Nanobody edits against Cupriavidus necator CyaY

The target is the iron-sulfur cluster assembly protein CyaY from Cupriavidus necator.

Target sequence: MPPLSESEFLALATQELDRIEATVEAAADAADADIEISRTGNVMELEFENGTKIIINSQAPMQELWVAARAGGFHFRRDGERWIDTRNGGELYAALSGYVSEQAGAALTLG

Starting nanobody, numbered sequentially along the chain: QVQLQESGGGLVQPGGSLRLSCAASGFTSSILTESWVRQAPGEGREWVSDIILSADLTFYADSVKGRFTIARDNVKNTLYLLMDSLKSDDTAVYYCARSRLIPPFYPEGLEHWGQGTQVTVSS

Predicted complex (target, then binder):
């Protein structure tokens, strides 16, 4: 895939952060889980009841979304309309479901 | 403007240990990530380790995992890299760096850089 312009990437990344936020809120409500979401610029923070956090941000120079969680650090690159882990090929929402469920202590399905 | 100064480098034998320090001065209110990056002669910069103190997360490059430890002393405003079981491949100039973003695992996302401290591992 040809690389996106910076403005195209930022638009898609912002859209994806918006979608992640909405999806986490919906999944937390469905599971009766307490997840506090905050955003500052292109950085999103999820704080769980046990005090742990997940941090998600976009990285324009690499054209990636980055996730820092207790499970590890992960990089996702856009492939078509999906975001795909650059090392293991996993899809963003499937991967986030795992990361979020671990730290929430409950099964959450994102996406 | 934040200023970063590394120290603690030196010559050490294989299998040895060193502790690098990075003293920070100046002000920035939104630093999220503090990192160590190294550069061997004639090579590009290689990410080594990150700490995101507010989230209690640390990350390491596969090449140093299990041997290096990143740590932070908030009272002294100092970042550390504790290096054990050093190998000749660890020879490099080591830089500390900071970013307002989570770590890039690539040096390109880091915003503030120190001057570097030389680590030489030779038999």

All structures and binding effects here are computed, not measured.

The first step applies L101P/F105G to CDR3 of the starting nanobody, which is the initial reference. Binder Leu101 rests against target Asn57, and binder Phe105 against target Gly73 and His75. Predicted binding by the variant trails that of the reference by a wide margin, and no reliable pose emerges. Proline restricts the backbone while glycine loosens it and removes a ring, so both loop shape and packing may suffer.

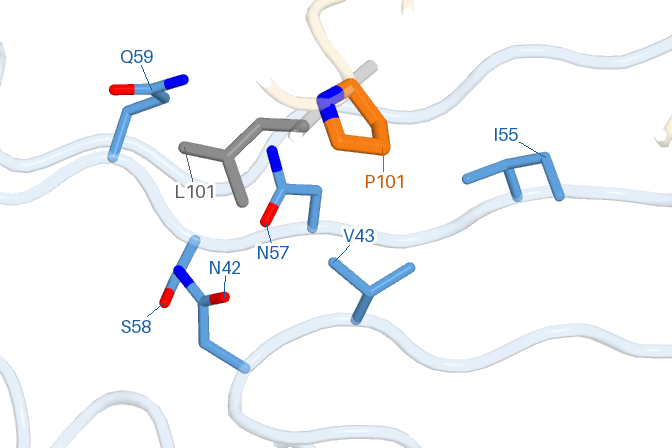
L101P near target Asn57 and Gln59, with the old side chain gray, the new one orange and target residues blue. Each close-up shows one of several predicted models, with close polar atoms joined by dashes; only those that persist from model to model count as bonds in the text.

Next comes S54K/L101V. Binder Ser54, in CDR2, makes a backbone hydrogen bond with target Lys53, and Leu101 meets target Asn57. I'd call this pair a predicted loser for binding the target. Its placement is uncertain, but lysine may bring unwelcome positive charge toward Lys53, and valine may be too short to reach Asn57.

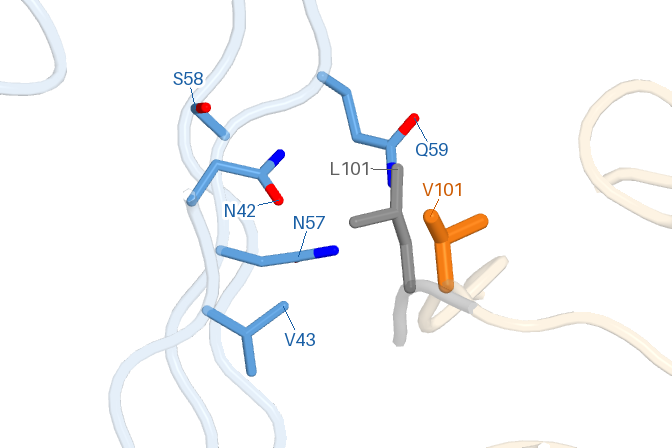
L101V beside target Val43, Asn57 and Gln59.

I102D/F105H changes binder Ile102, which lies against target Ile55 and Asn57 and has a backbone hydrogen bond to the latter, along with Phe105, beside target Gly73 and His75. Looking at these edits, the computed binding verdict is unfavorable. The new contacts cannot be assigned. Both replacements are more polar, and burying a charged aspartate against Ile55 would probably be costly.

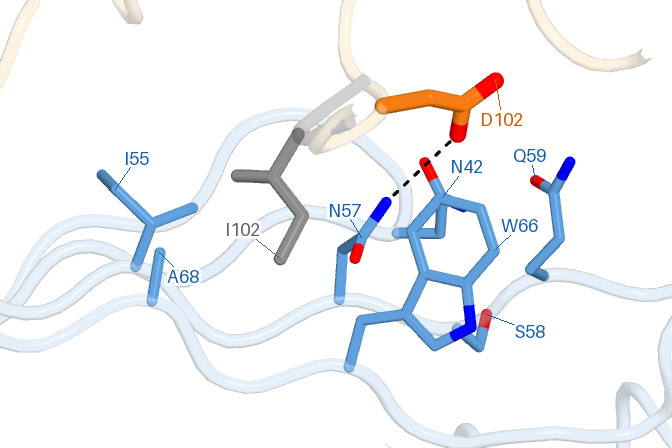
I102D among target Ile55, Asn57 and Trp66.

I102L/Y106I again alters the binder's contact with target Ile55 and Asn57. It also replaces Tyr106, which touches target Met62, Trp66 and His75 and hydrogen-bonds to that histidine. Against the reference, the pair is predicted to lose on binding. There is no dependable pose to inspect. Losing tyrosine's broad ring is a plausible cause, though the step does not separate the edits.

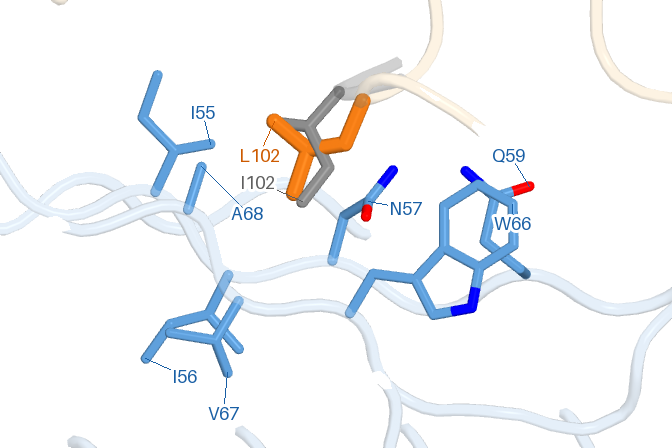
I102L with target Ile55, Asn57, Trp66 and Ala68.

In CDR2, I52V/A55D edits binder Ile52, which only grazes target Ile55 and Ala68, and binder Ala55, which sits against target Lys53 and Ile55. Modelled binding falls far behind that of the reference, with no convincing placement. Aspartate could in principle pair with the lysine, but it may fit poorly where a methyl group meets the target's nonpolar isoleucine.

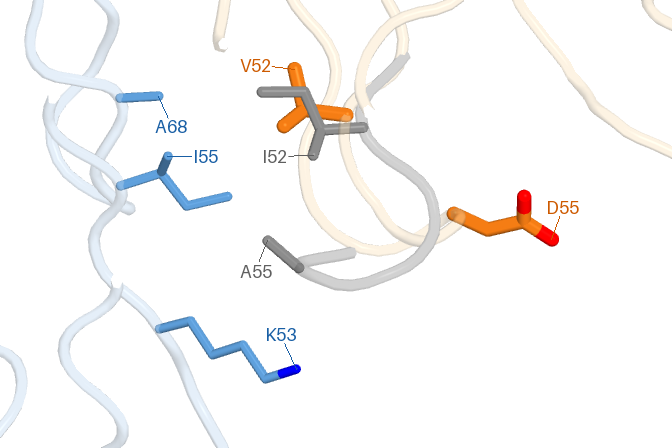
A55D and I52V laid onto the reference pose, with target Lys53, Ile55 and Ala68.

S54W changes only the binder serine that has a backbone hydrogen bond to target Lys53. I'd call it a loser for predicted binding. The complex is too uncertain to read contacts from, but the likely lesson is that this part of CDR2 does not readily accommodate a large side chain.

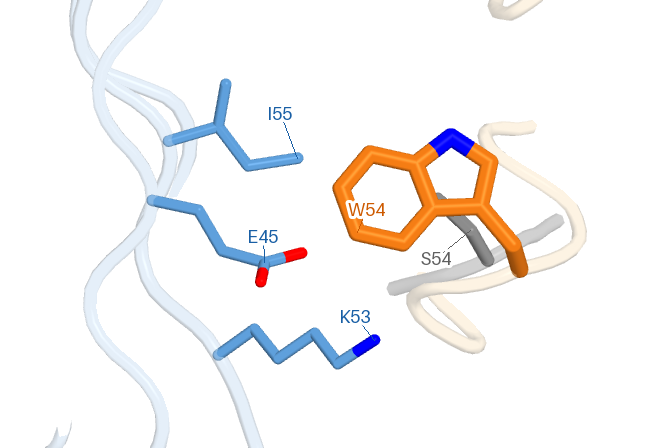
S54W next to target Glu45, Lys53 and Ile55.

L57Q/L101S replaces binder Leu57, which lies along target Ala68, Ala69 and Arg70, and binder Leu101, beside target Asn57. The predicted binding verdict is strongly unfavorable, so the starting design remains the reference. No trustworthy pose results. Both edits exchange leucine for a polar residue, probably giving up useful nonpolar packing.

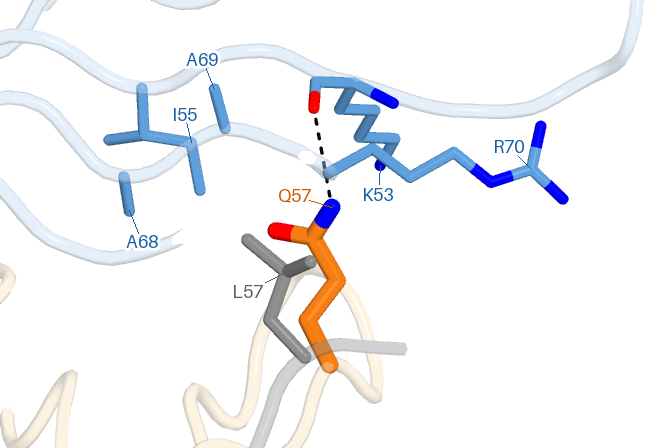
L57Q alongside target Ala68, Ala69 and Arg70.

I102L/P104L edits binder Ile102, on target Ile55 and Asn57, and binder Pro104, on target Trp66. Against the reference, the pair is expected to win on binding, and it becomes the new reference. Leu102 keeps the old contacts and adds target Trp66 and Ala68. Leu104 holds Trp66, reaches target Gly73 and His75, and makes a backbone hydrogen bond to His75. Meanwhile, binder Phe105 loses its packing with that histidine and binder Tyr106 its hydrogen bond.

The leucines appear to cover the target's strands more fully, and replacing proline frees a backbone NH. Neither edit can be credited alone, but the presence of Leu102 here suggests that Y106I was the trouble in the earlier pairing.

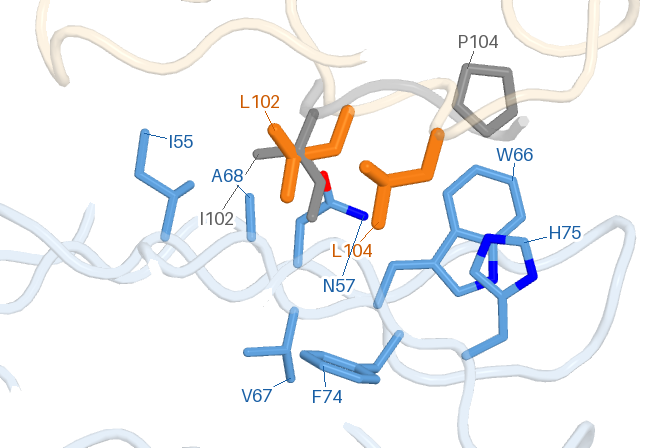
I102L and P104L with target Ile55, Asn57, Trp66, Ala68 and His75.

L57S/L104Q changes binder Leu57, on target Ala68 through Arg70, and the new Leu104, on target Trp66, Gly73 and His75. Computed binding by this variant lags far behind that of the reference, and its pose is unresolved. Polar side chains presumably gain less than leucines from being buried against these surfaces.

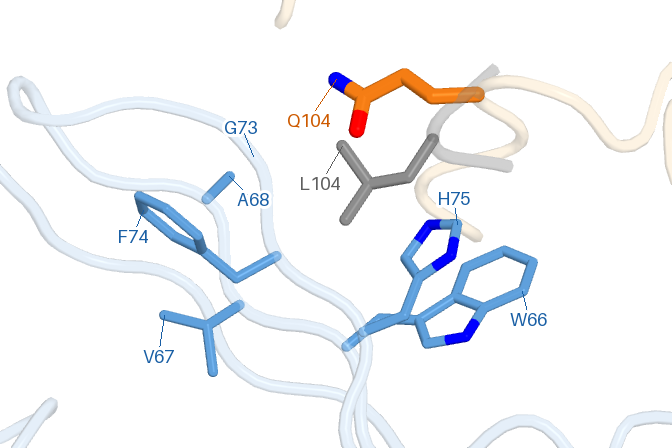
L104Q laid onto the reference pose, near target Trp66, Gly73 and His75.

L32F enlarges the binder's CDR1 leucine, which touches target Ile55. I'd expect it to be a loser for binding the target. Phe32 finds no consistent contact, and binder Leu102 loses both its backbone hydrogen bond to target Asn57 and its packing against target Trp66. The ring seems to fit poorly enough to disturb CDR3.

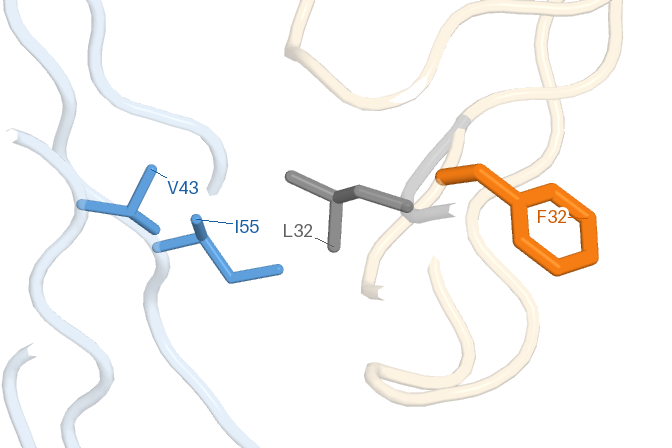
L32F near target Val43 and Ile55.

P103S replaces a CDR3 proline that only brushes target Trp66. Looking at this edit, the modelled binding verdict is favorable, and it joins the reference. Ser103 itself makes only glancing contact with target Trp66 and His75, but binder Leu101 now also reaches target Gln59. The benefit may be indirect, with a less constrained backbone letting neighboring residues settle.

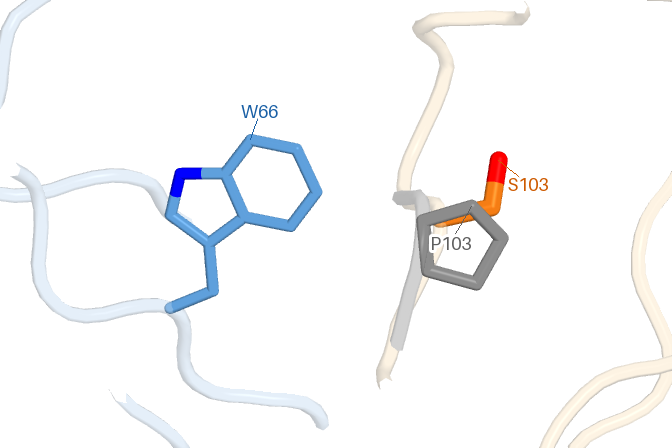
P103S beside target Trp66.

S54Y/L57V returns to CDR2. In the current reference, binder Ser54 hydrogen-bonds to target Glu45 in addition to its backbone bond with target Lys53, and binder Leu57 covers target Ala68 through Arg70. Against the reference, the pair loses heavily on predicted binding. Tyr54 keeps only the backbone bond, Val57 scarcely reaches Ala69 and Arg70, and binder Leu101 leaves target Gln59. Tyrosine is probably too long to replace serine's hydroxyl, and valine too short to replace leucine.

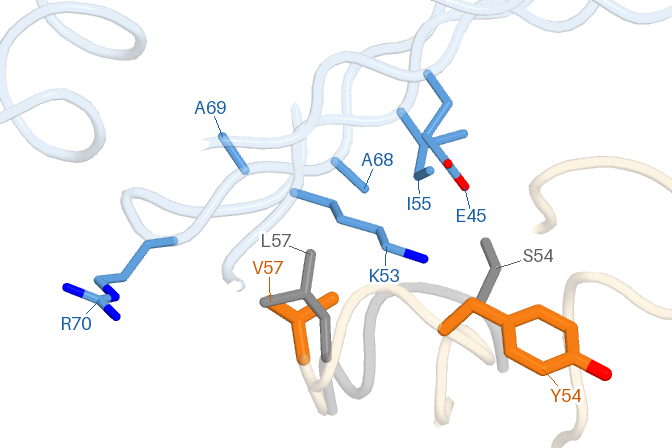
L57V and S54Y with target Glu45, Lys53, Ala69 and Arg70.

L101H/L102Y puts rings in place of adjacent binder leucines. Leu101 touches target Asn57 and Gln59. Leu102 by now contacts target Ile55, Asn57, Trp66, Val67 and Ala68, with backbone hydrogen bonds to Asn57 and Gln59. Predicted binding by the variant falls far short of the reference. His101 has no stable contact, and Tyr102 retains only Ile55 and the bond to Gln59. Binder Leu32 and Leu104 also lose their packing on target Ile55 and His75, respectively, suggesting that the rings unseat the wider interface.

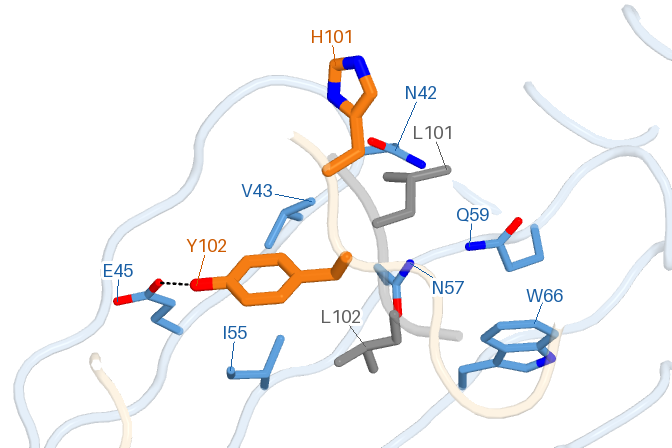
L102Y and L101H among target Ile55, Asn57, Gln59 and Trp66.

L101N/L102N swaps the same leucines, which span the target from Ile55 and Gln59 across to Ala68, for amides of similar size. I'd call it a heavy loser for computed binding. Asn101 hydrogen-bonds to target Asn42. Asn102 hydrogen-bonds to target Asn57 and keeps Ile55 and the backbone bond to Gln59, but leaves target Trp66, Val67 and Ala68. Although binder Leu104 picks up Ala68, the new polar bonds apparently cannot repay the lost packing.

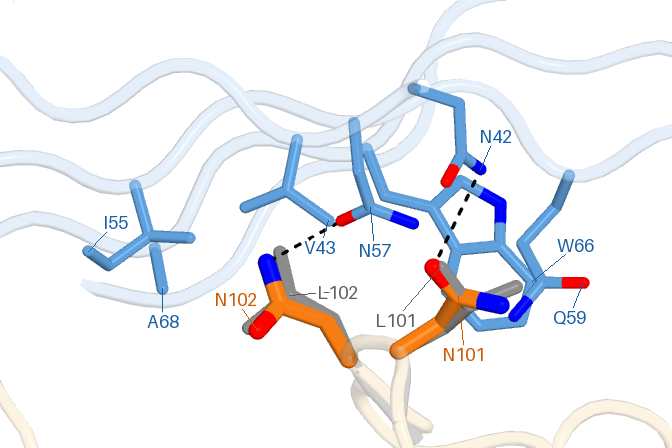
L102N and L101N with target Asn42, Ile55, Asn57 and Gln59.

S54E/L104W changes binder Ser54, bonded to target Glu45 and Lys53, and binder Leu104, on target Trp66, Gly73 and His75. The predicted binding verdict is unfavorable. Glu54 keeps the backbone bond but puts negative charge near Glu45. Trp104 touches target Val67, Ala68, Gly73 and His75 and hydrogen-bonds to His75, yet leaves Trp66. Binder Phe105 loses Gly73, and binder Tyr106 trades His75 for target Pro61. Charge repulsion and crowding may both contribute.

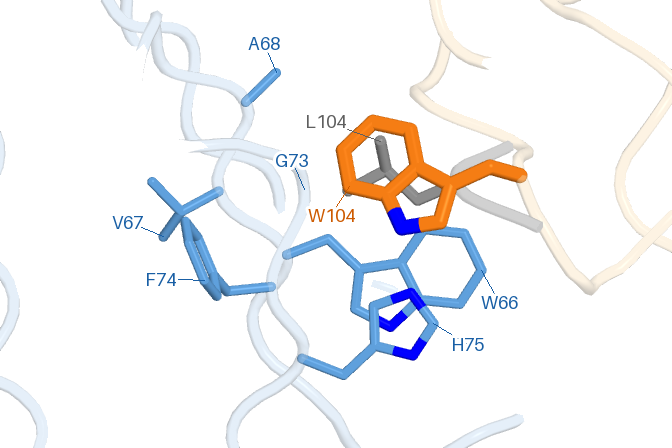
L104W near target Trp66, Ala68, Gly73 and His75.

F105Y/G109P edits binder Phe105, which rests on target Gly73, and binder Gly109, which has no lasting target contact. Against the reference, the pair is predicted to win on binding, and both edits are kept. Tyr105 stays on Gly73 and hydrogen-bonds to its backbone, Pro109 meets target Gln59 and Trp66, and binder Leu104 gains target Ala68. The added hydroxyl, the new packing and a stiffer loop could each help, but their shares are unknown.

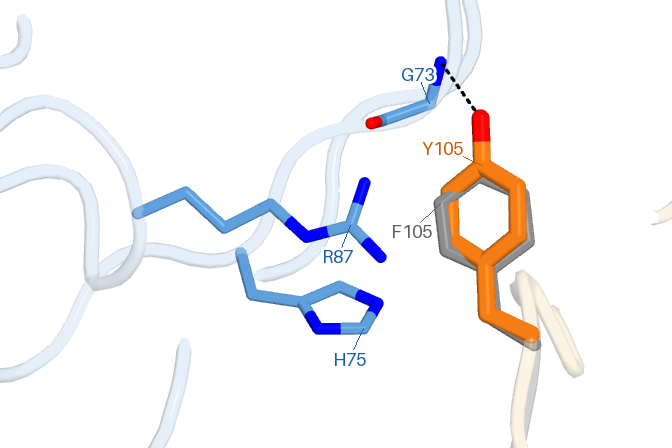
F105Y with target Gly73, His75 and Arg87.

The best design overall carries I102L/P103S/P104L/F105Y/G109P, all in CDR3. It is predicted to bind far better than the start, with moderate confidence in the modelled interface.

Final sequence: QVQLQESGGGLVQPGGSLRLSCAASGFTSSILTESWVRQAPGEGREWVSDIILSADLTFYADSVKGRFTIARDNVKNTLYLLMDSLKSDDTAVYYCARSRLLSLYYPEPLEHWGQGTQVTVSS

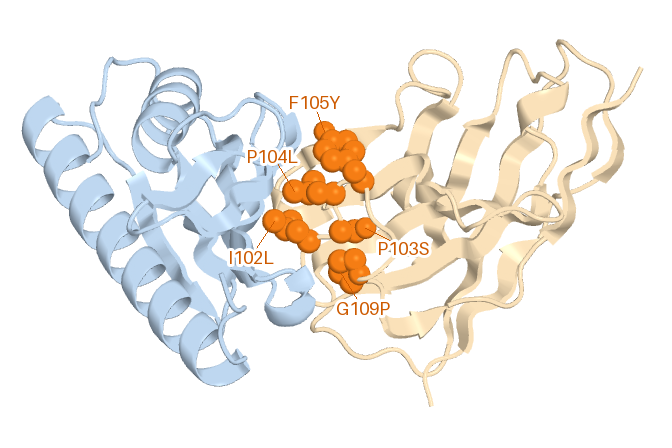
The final complex, with the target pale blue, the binder pale orange and side chains that differ from the start as orange spheres.

The predictions favor medium-sized nonpolar side chains laid across the target's strands, supported by backbone hydrogen bonds. Binder Leu102 and Leu104 form the center, covering target Ile55, Asn57, Trp66, Ala68 and His75 and bonding to Asn57, Gln59 and His75. Leucine also suits binder positions 32, 57 and 101, while small residues suit 54 and 55. The favored CDR3 has serine rather than proline at 103, tyrosines at 105 and 106 against target Gly73, Trp66 and His75, and proline at 109.

The predictions disfavor larger rings at binder positions 32 and 54. On the less direct evidence of paired edits, they also argue against charge at 54 or 55, shortening 57 or 101, removing the ring at 105 or 106, and replacing the interface leucines with polar or bulky aromatic residues, even when these add a hydrogen bond.